User: The target is a PABC domain-containing protein from flowering plants (Mesangiospermae): MDNNNMPLPIGALASNLANTSPEQQRTMLGENLYPLVEKLEVESAAKVTGILLEMDQTEVLHLLASPEALEAKVAEAIDVLRSVAVGGAAEQLASLNLS

The starting binder is a nanobody: EVQLVESGGGVVQPGGSLRLSCAASGFTFSLVSMYWYRQAAGIERELIASITILGSTKYVDSVKGRFTISRDNSENTMYLQMNSLRAEDTGLYYCAKAPPYEFGVPGGPPGEPDVWGQGTLVTVSS

The two are predicted to dock like this:
Amino acid sequence: MDNNNMPLPIGALASNLANTSPEQQRTMLGENLYPLVEKLEVESAAKVTGILLEMDQTEVLHLLASPEALEAKVAEAIDVLRSVAVGGAAEQLASLNLS
Amino acid sequence: EVQLVESGGGVVQPGGSLRLSCAASGFTFSLVSMYWYRQAAGIERELIASITILGSTKYVDSVKGRFTISRDNSENTMYLQMNSLRAEDTGLYYCAKAPPYEFGVPGGPPGEPDVWGQGTLVTVSS
């Protein structure tokens, strides 16, 4: 993580956001979040990033600055995604195991 | 077919309470953010409360502390508990859903709801 692909420092990102539209702000935040989320959750990084972008900008900036906060929020998002998948698998197992 | 159906509107005196429900069908409710809007006569629809996929809530200042948005993903239902109602709360109340979104789509996330209910009327009269 020591090359040019690292996310922008939080101060530079906050400065850049000041002069952008709300839609551009979400895109900029997502571009910085996505590589960090991908390190934690490769298969669902796009979905998890989208879920996290629903948070207030201040909260998202906090996640970018705090690896522990980010890990916790990613785990919450994965739990939501996993609970949908588990529900589907449980339904399939129930239909198979009706003996 | 995607549907949102509001219920629970009615006539109530100032200071009273109502609980609105929004029954959802035709989509995976737990993976969609949800909104309550209201529209008074002669005024544009106003977003008043939102609840995210992870359960975070936001409110417009005029309803903070009086209204509570919640969701029950097992029942595919969103609620709006309205307390300390005032005459200015009179209007049509709509539930709405966010379109699905994941990061990486060019042009960014959509900013507006894609499906609306038909509304339930709340009248606060003295």
């Amino acid at each position: 993580m020591d090359n040019n692909n690292m996310p922008l420092p939080i101060g530079a990102l906050a400065s850049n956001l000041a002069n952008t539209s709300p839609e551009q702000q979400r895109t900029m935040l997502g571009e910085n979040l996505y590589p960090l989320v991908e390190k934690l959750e490769v298969e669902s990084a796009a979905k998890v990033t989208g879920i996290l972008l629903e948070m207030d900008q201040t909260e998202v900036l906090h996640l970018l600055a705090s690896p522990e906060a980010l890990e916790a929020k990613v785990a919450e998002a994965i739990d939501v995604l996993r609970s949908v998948a588990v529900g589907g698998a449980a339904e399939q197992l129930a239909s198979l195991n009706l003996s | 077919e995607v549907q949102l159906v509001e219920s629970g509107g009615g006539v109530v005196q100032p200071g009273g309470s109502l609980r609105l429900s929004c029954a959802a069908s035709g989509f995976t409710f737990s993976l969609v953010s949800m909104y309550w809007y209201r529209q008074a006569a002669g005024i544009e629809r106003e977003l008043i409360a939102s609840i995210t996929i992870l359960g975070s809530t936001k409110y417009v200042d005029s309803v903070k502390g009086r209204f509570t948005i919640s969701r029950d993903n097992s029942e595919n239902t969103m609620y709006l508990q309205m307390n300390s109602l005032r005459a200015e709360d009179t209007g049509l109340y709509y539930c709405a859903k966010a379109p699905p979104y994941e990061f990486g789509v060019p042009g960014g996330p959509p900013g507006e709801p894609d499906v609306w209910g038909q509304g339930t009327l709340v009248t606060v009269s003295s």

Where do they meet?

Advisor: On a mostly helical surface of the target. The binder's CDR1 loop lies against target Leu81 and Val84, CDR2 against target Ile51, Glu54 and Asp56, and CDR3 across the target stretches from Arg26 to Tyr34 and Ala46 to Leu53. Numbering is sequential along each chain, not by an antibody scheme. Every structure and binding verdict here comes from computation, not measurement.

User: The first step mutates the binder with S30G, V32N and G108Y. Ser30 grazes target Val80 and Val84, while the other two make no lasting contact. Is this variant predicted to strengthen or weaken binding?

Advisor: Neither; predicted binding stays about the same, so the start remains the running best. Gly30 grazes only target Val80, and binder Pro110 replaces Pro109 against target Arg26. The small serine probably contributes little.

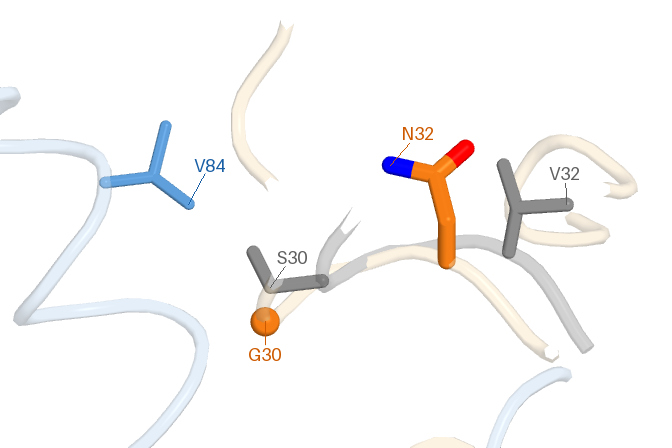
S30G and V32N near target Val84, with old side chains gray, new ones orange and target residues blue. Here and below, any dashes link polar atoms that lie close in one sampled model; the discussion ignores those that don't recur across predictions.

User: Binder Val32 has no steady partner on the target. In which direction does V32N alone push binding?

Advisor: Nowhere; predicted binding stays put, and the mutation is not kept. Asn32 also makes no lasting contact, which may explain the indifference. The same exchange of binder prolines occurs at target Arg26.

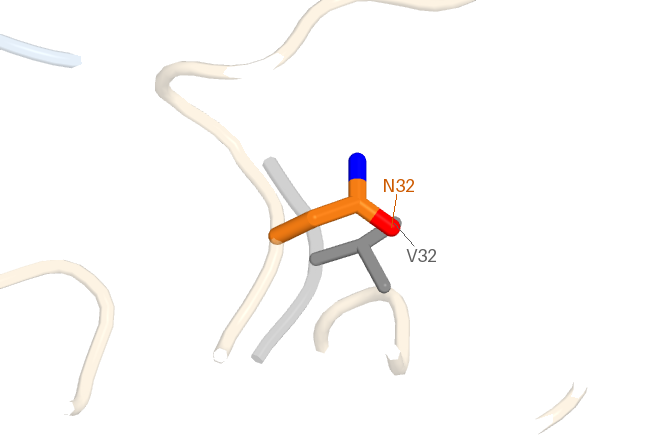
V32N, with no target residue close enough to draw.

User: Binder Ile53 rests on target Ile51 and Glu54, Glu102 on target Ala46 and Lys47, and Pro109 on target Arg26. Does combining I53L, E102Y and P109D improve binding, or is it a liability?

Advisor: It's a large predicted liability and is dropped. The binder can no longer be placed reliably, so its new contacts are unknown. Reshaping position 53 or removing a negative charge beside target Lys47 could matter, but the effects can't be separated.

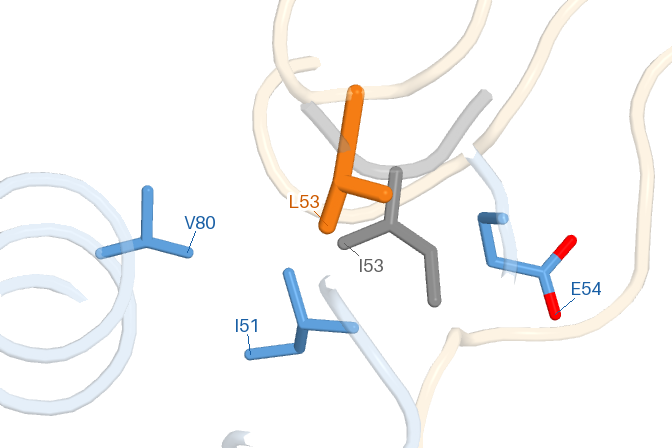
I53L with target Ile51, Glu54 and Val80.

User: Next come S30R, S33K and E112V. Ser30 brushes target Val80 and Val84, Ser33 hydrogen-bonds to target Glu54, and Glu112 has no steady contact. Relative to the running best, is this a tighter or a looser binder?

Advisor: Tighter, by prediction, and it becomes the running best. Arg30 now lies against both valines, probably using the long hydrocarbon stem of its side chain. Lys33 rests against target Glu54, an opposite charge, though it also approaches the positive target Arg26. Val112 makes no lasting contact. This step alone can't apportion the credit.

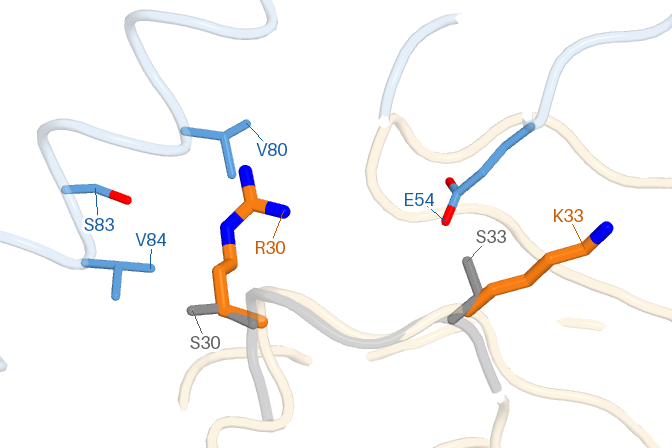
S30R and S33K with target Glu54, Val80, Ser83 and Val84.

User: Binder Leu31 leans on target Val84, while Gly107 and Gly108 have no stable contacts. Are L31I, G107H and G108Y together predicted to strengthen or weaken binding?

Advisor: They are predicted to weaken it greatly, leaving no trustworthy arrangement of the complex, and are discarded. Isoleucine branches closer to the backbone than leucine and may fit poorly here, or replacing two flexible glycines may distort CDR3.

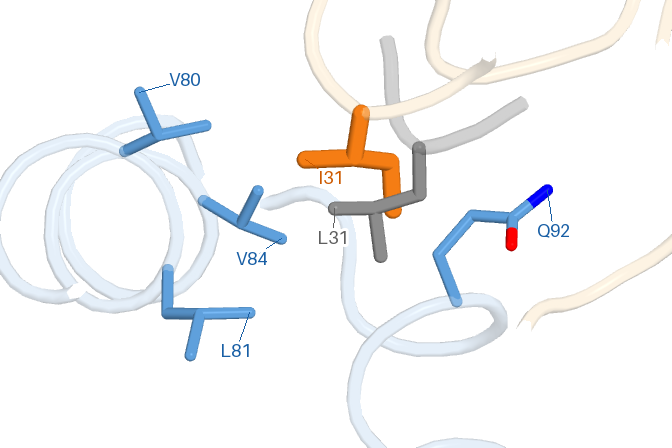
L31I with target Val80, Leu81 and Val84.

User: Binder Thr28 touches target Val84, Leu54 touches target Ile51 and Glu76, and Tyr101 covers target Gly50. In which direction do T28I, L54M and Y101N push binding?

Advisor: Steeply downward in the prediction, so the running best stands. No dependable model of the complex emerges. A contact residue changes in each of the three loops, so the loss can't be pinned on any one.

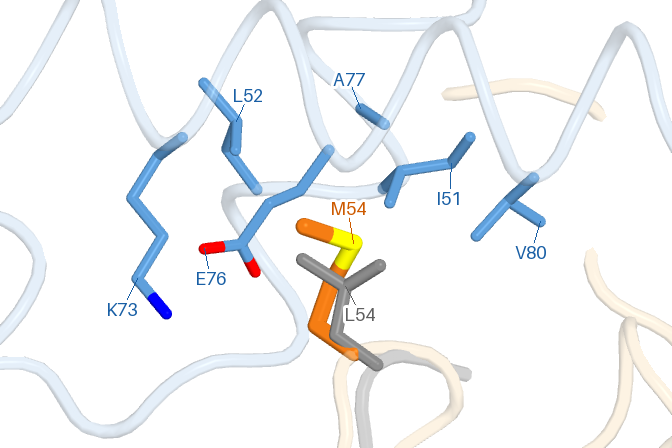
L54M with target Ile51, Lys73, Glu76 and Ala77.

User: Binder Arg30 meets target Val80 and Val84, and Lys33 meets target Glu54. Binder Phe103 nestles among target Gly30, Glu31, Tyr34 and Thr49, with a backbone hydrogen bond to target Ala46. Does the set R30E, K33Y and F103T improve binding, or is it a liability?

Advisor: It's a severe predicted liability, with no reliable placement, and is rejected. Threonine probably can't fill the space of the phenyl ring, although the charge changes in CDR1 may contribute too.

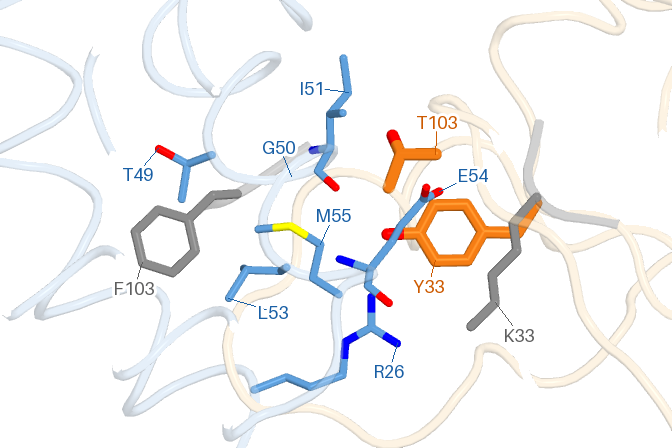
F103T and K33Y laid onto the earlier design's pose, with target Arg26, Thr49, Leu53 and Glu54.

User: What about L31I, S56G and K58R? Leu31 sits on target Val84, Ser56 has no steady partner, and Lys58 forms a salt bridge with target Asp56. Is the variant tighter or looser than the running best?

Advisor: Much looser, by prediction, with no credible docking arrangement, so it is set aside. Both variants containing L31I fare badly, which suggests that leucine's shape matters. Neither isolates it, however, and arginine could alter the salt bridge despite keeping the charge.

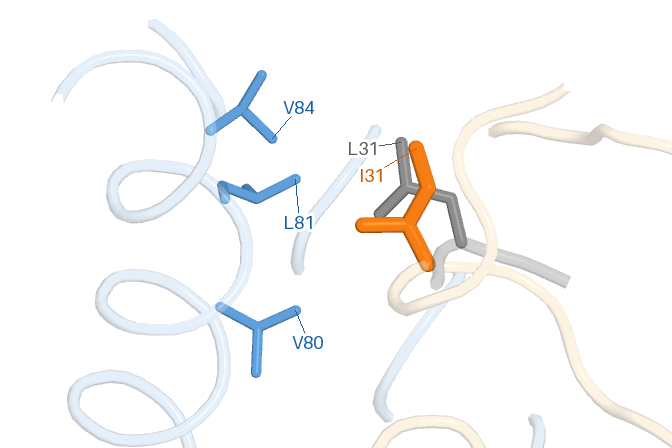
L31I beside target Val80, Leu81 and Val84.

User: Binder Pro100 makes no lasting contact. Is P100L predicted to strengthen or weaken binding?

Advisor: It is predicted to strengthen it, and joins the running best. Leu100 reaches target Lys47 and Ile51, although binder Tyr101 loses its contact with target Gly50. Leucine probably helps by covering the nonpolar surface offered by the isoleucine and the lysine's stem. Removing proline may also relax the loop.

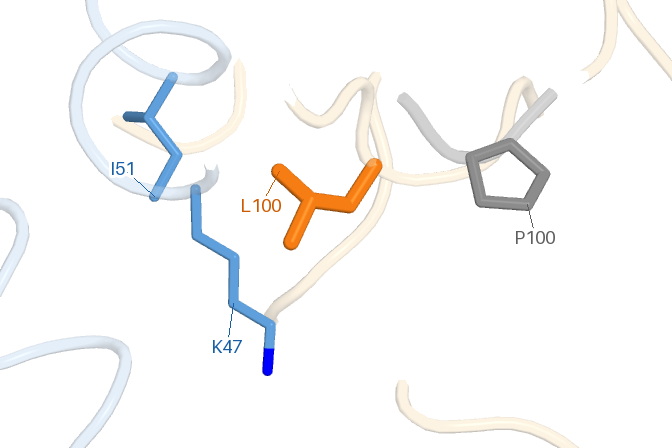
P100L with target Lys47 and Ile51.

User: Binder Gly55 and Pro99 have no steady contacts, and Val105 only skims target Ala46. In which direction do G55S, P99A and V105S push binding?

Advisor: Nowhere much, according to the prediction, and they aren't carried forward. None of the new residues engages the target steadily. Binder Leu100 gains target Gly50, Glu102 loses target Ala46, and Pro109 replaces Pro110 at target Arg26. These shifts may roughly cancel.

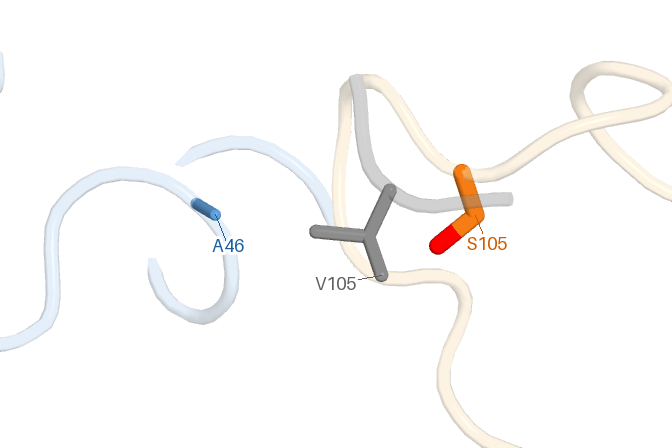
V105S with target Ala46.

User: Binder Ile53 presses against target Ile51 and Glu54, with a backbone hydrogen bond to the latter. Does I53M improve binding, or is it a liability?

Advisor: It's a major predicted liability, so isoleucine stays. Met53 touches the same residues, but the hydrogen bond disappears, and binder Arg30 loses target Val80. New contacts don't compensate: binder Lys33 bonds to the backbone of target Glu54, Thr52 meets target Met55, and Leu54 meets target Ala77. Isoleucine's compact, early-branching shape may seat the loop, which would also fit the poor result of the variant containing I53L.

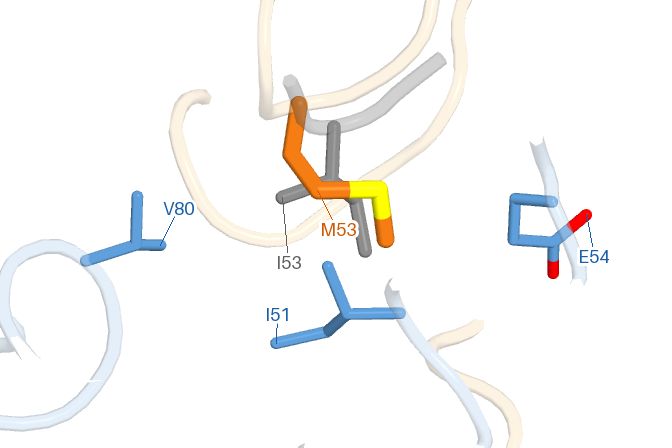
I53M with target Ile51, Glu54 and Val80.

User: Binder Arg30 lies across target Val80 and Val84. Relative to the running best, is the R30G variant tighter or looser?

Advisor: Looser in the prediction, so arginine is retained. Gly30 hardly reaches the valines. Farther away, binder Leu100 loses target Lys47 and Ile51, while Leu31 gains target Leu81 and Tyr101 regains target Gly50. A long side chain seems to cover the valines in a way that neither glycine nor serine can.

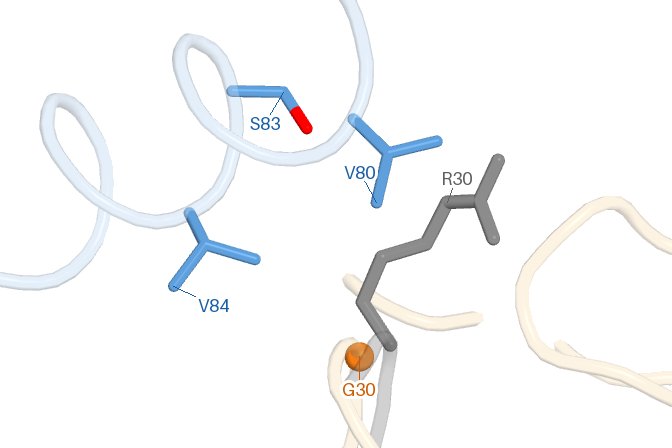
R30G with target Val80, Ser83 and Val84.

User: Binder Lys33 touches target Glu54, Phe103 fills the pocket around target Tyr34, Thr49 and Leu53, and Gly108 has no stable contact. Are K33S, F103L and G108Y predicted to strengthen or weaken binding?

Advisor: They are predicted to weaken it sharply and are dropped. The binder's position becomes uncertain. Leucine is hydrophobic but may lack the broad, flat face that suits this pocket, though the accompanying mutations cloud that reading.

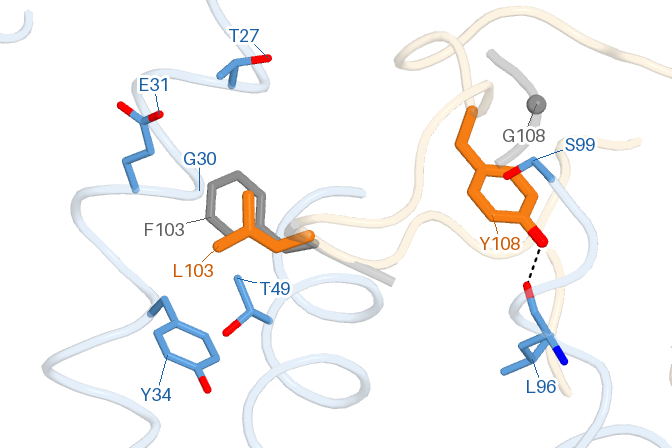
F103L and G108Y with target Thr27, Gly30, Glu31, Tyr34 and Thr49.

User: Binder Leu100 contacts target Lys47 and Ile51, Phe103 occupies its pocket, and Pro110 rests on target Arg26. In which direction do L100V, F103S and P110E push binding?

Advisor: Far downward, as computed, and none is kept. There is no dependable complex to inspect. All three mutations shrink a nonpolar contact residue or make it polar, so CDR3 plausibly loses much of its packing.

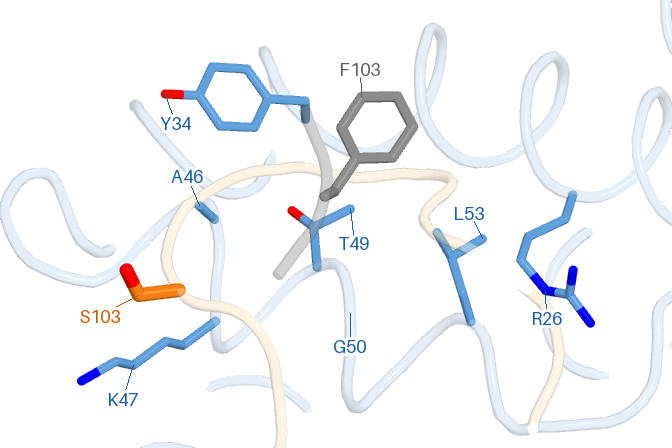
F103S laid onto the earlier design's pose, with target Tyr34, Ala46, Thr49 and Leu53.

User: Now take K58H, L100E and F103Y. Lys58 pairs with target Asp56, Leu100 covers target Lys47 and Ile51, and Phe103 sits beside target Tyr34. Does this improve binding, or is it a liability?

Advisor: It's a heavy predicted liability, without a reliable placement, and the running best is unchanged. Histidine is mostly uncharged and may lose the salt bridge, glutamate brings charge to a partly greasy patch, and tyrosine's hydroxyl may crowd the pocket. Any of these could be responsible.

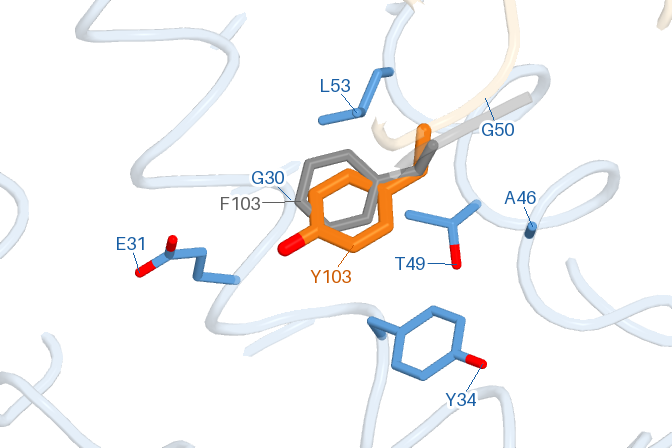
F103Y with target Gly30, Glu31, Tyr34, Thr49 and Leu53.

User: Binder Lys33 lies against target Glu54. Is the variant with K33S alone tighter or looser than the running best?

Advisor: It is predicted to be looser, so lysine stays. Ser33 recovers its hydrogen bond to target Glu54, and binder Tyr101 touches target Gly50 again. Lysine's length and positive charge may be worth more than that bond, although no salt bridge is modelled there.

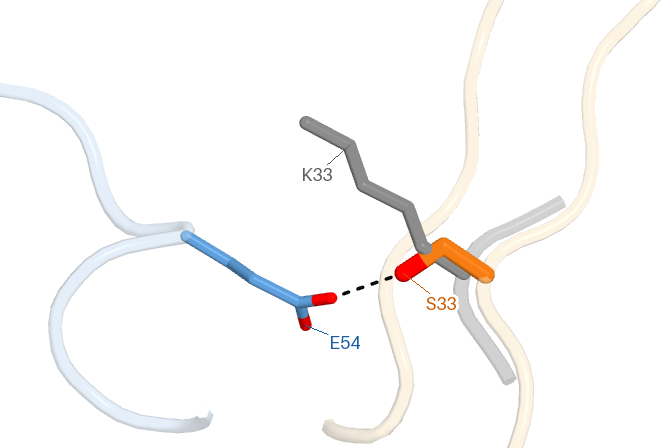
K33S with target Glu54.

User: Binder Phe103 contacts target Gly30, Glu31, Tyr34, Thr49 and Leu53, and its backbone bonds to that of target Ala46. Is F103M predicted to strengthen or weaken binding?

Advisor: It is predicted to weaken it drastically and is rejected. This mutation alone leaves the binder without a convincing position. A flexible hydrophobic chain apparently can't stand in for the rigid ring, consistent with the poor showing of every variant that replaces Phe103.

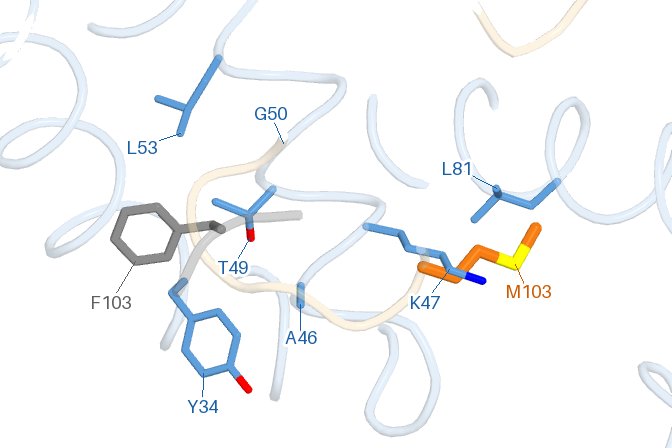
F103M laid onto the earlier design's pose, with target Tyr34, Ala46, Thr49 and Leu53.

User: Binder Val32, Pro99 and Gly108 all lack steady target contacts. In which direction do V32N, P99A and G108Y push binding?

Advisor: Upward in the prediction, making this the running best. The new residues also lack steady contacts, and the only gain is binder Leu100 touching target Gly50. That doesn't explain the result, since the same contact appears in an earlier neutral step. A change in loop shape is possible, but no single mutation can take the credit.

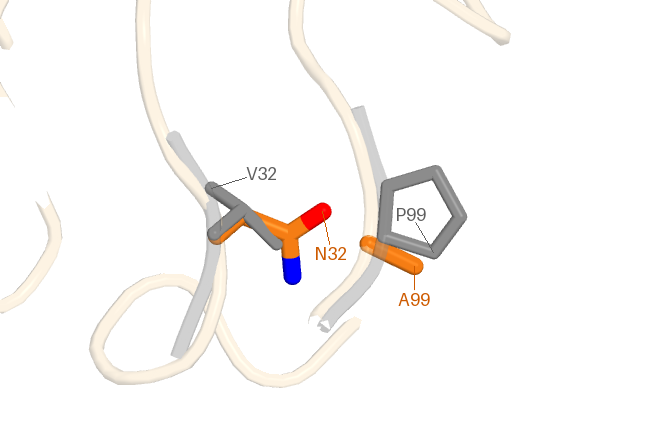
V32N and P99A, with no target residue close enough to draw.

User: Which design is best overall?

Advisor: The one carrying S30R, V32N, S33K, P99A, P100L, G108Y and E112V. It is predicted to bind far better than the start, with a confidently modelled interface.

Its sequence is: EVQLVESGGGVVQPGGSLRLSCAASGFTFRLNKMYWYRQAAGIERELIASITILGSTKYVDSVKGRFTISRDNSENTMYLQMNSLRAEDTGLYYCAKAALYEFGVPGYPPGVPDVWGQGTLVTVSS

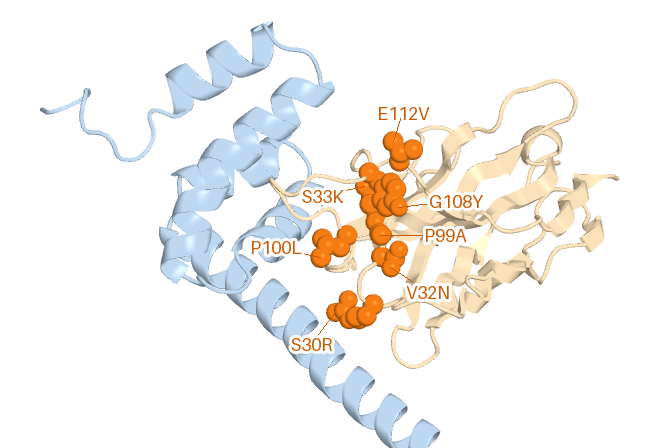
The whole final complex, with the target pale blue, the binder pale orange and side chains that differ from the start as orange spheres.

User: What does this target want from a binder?

Advisor: In CDR3, the predictions favor the phenyl ring of Phe103 in the pocket beside target Tyr34, and hydrophobic Leu100 over target Lys47, Gly50 and Ile51. In CDR2, they favor branched Ile53, with its backbone hydrogen bond to target Glu54. In CDR1, they prefer long side chains: Arg30 across target Val80 and Val84, and Lys33 against target Glu54.

Binder Leu31 on target Leu81 and Val84, and Lys58 paired with target Asp56, also look worth keeping, though that evidence comes only from combined mutations. The predictions argue against replacing Phe103, shortening residues 30 or 33, or treating hydrophobic side chains as interchangeable at positions 53 and 103. They leave more room for variation at loop positions that make no steady contact with the target.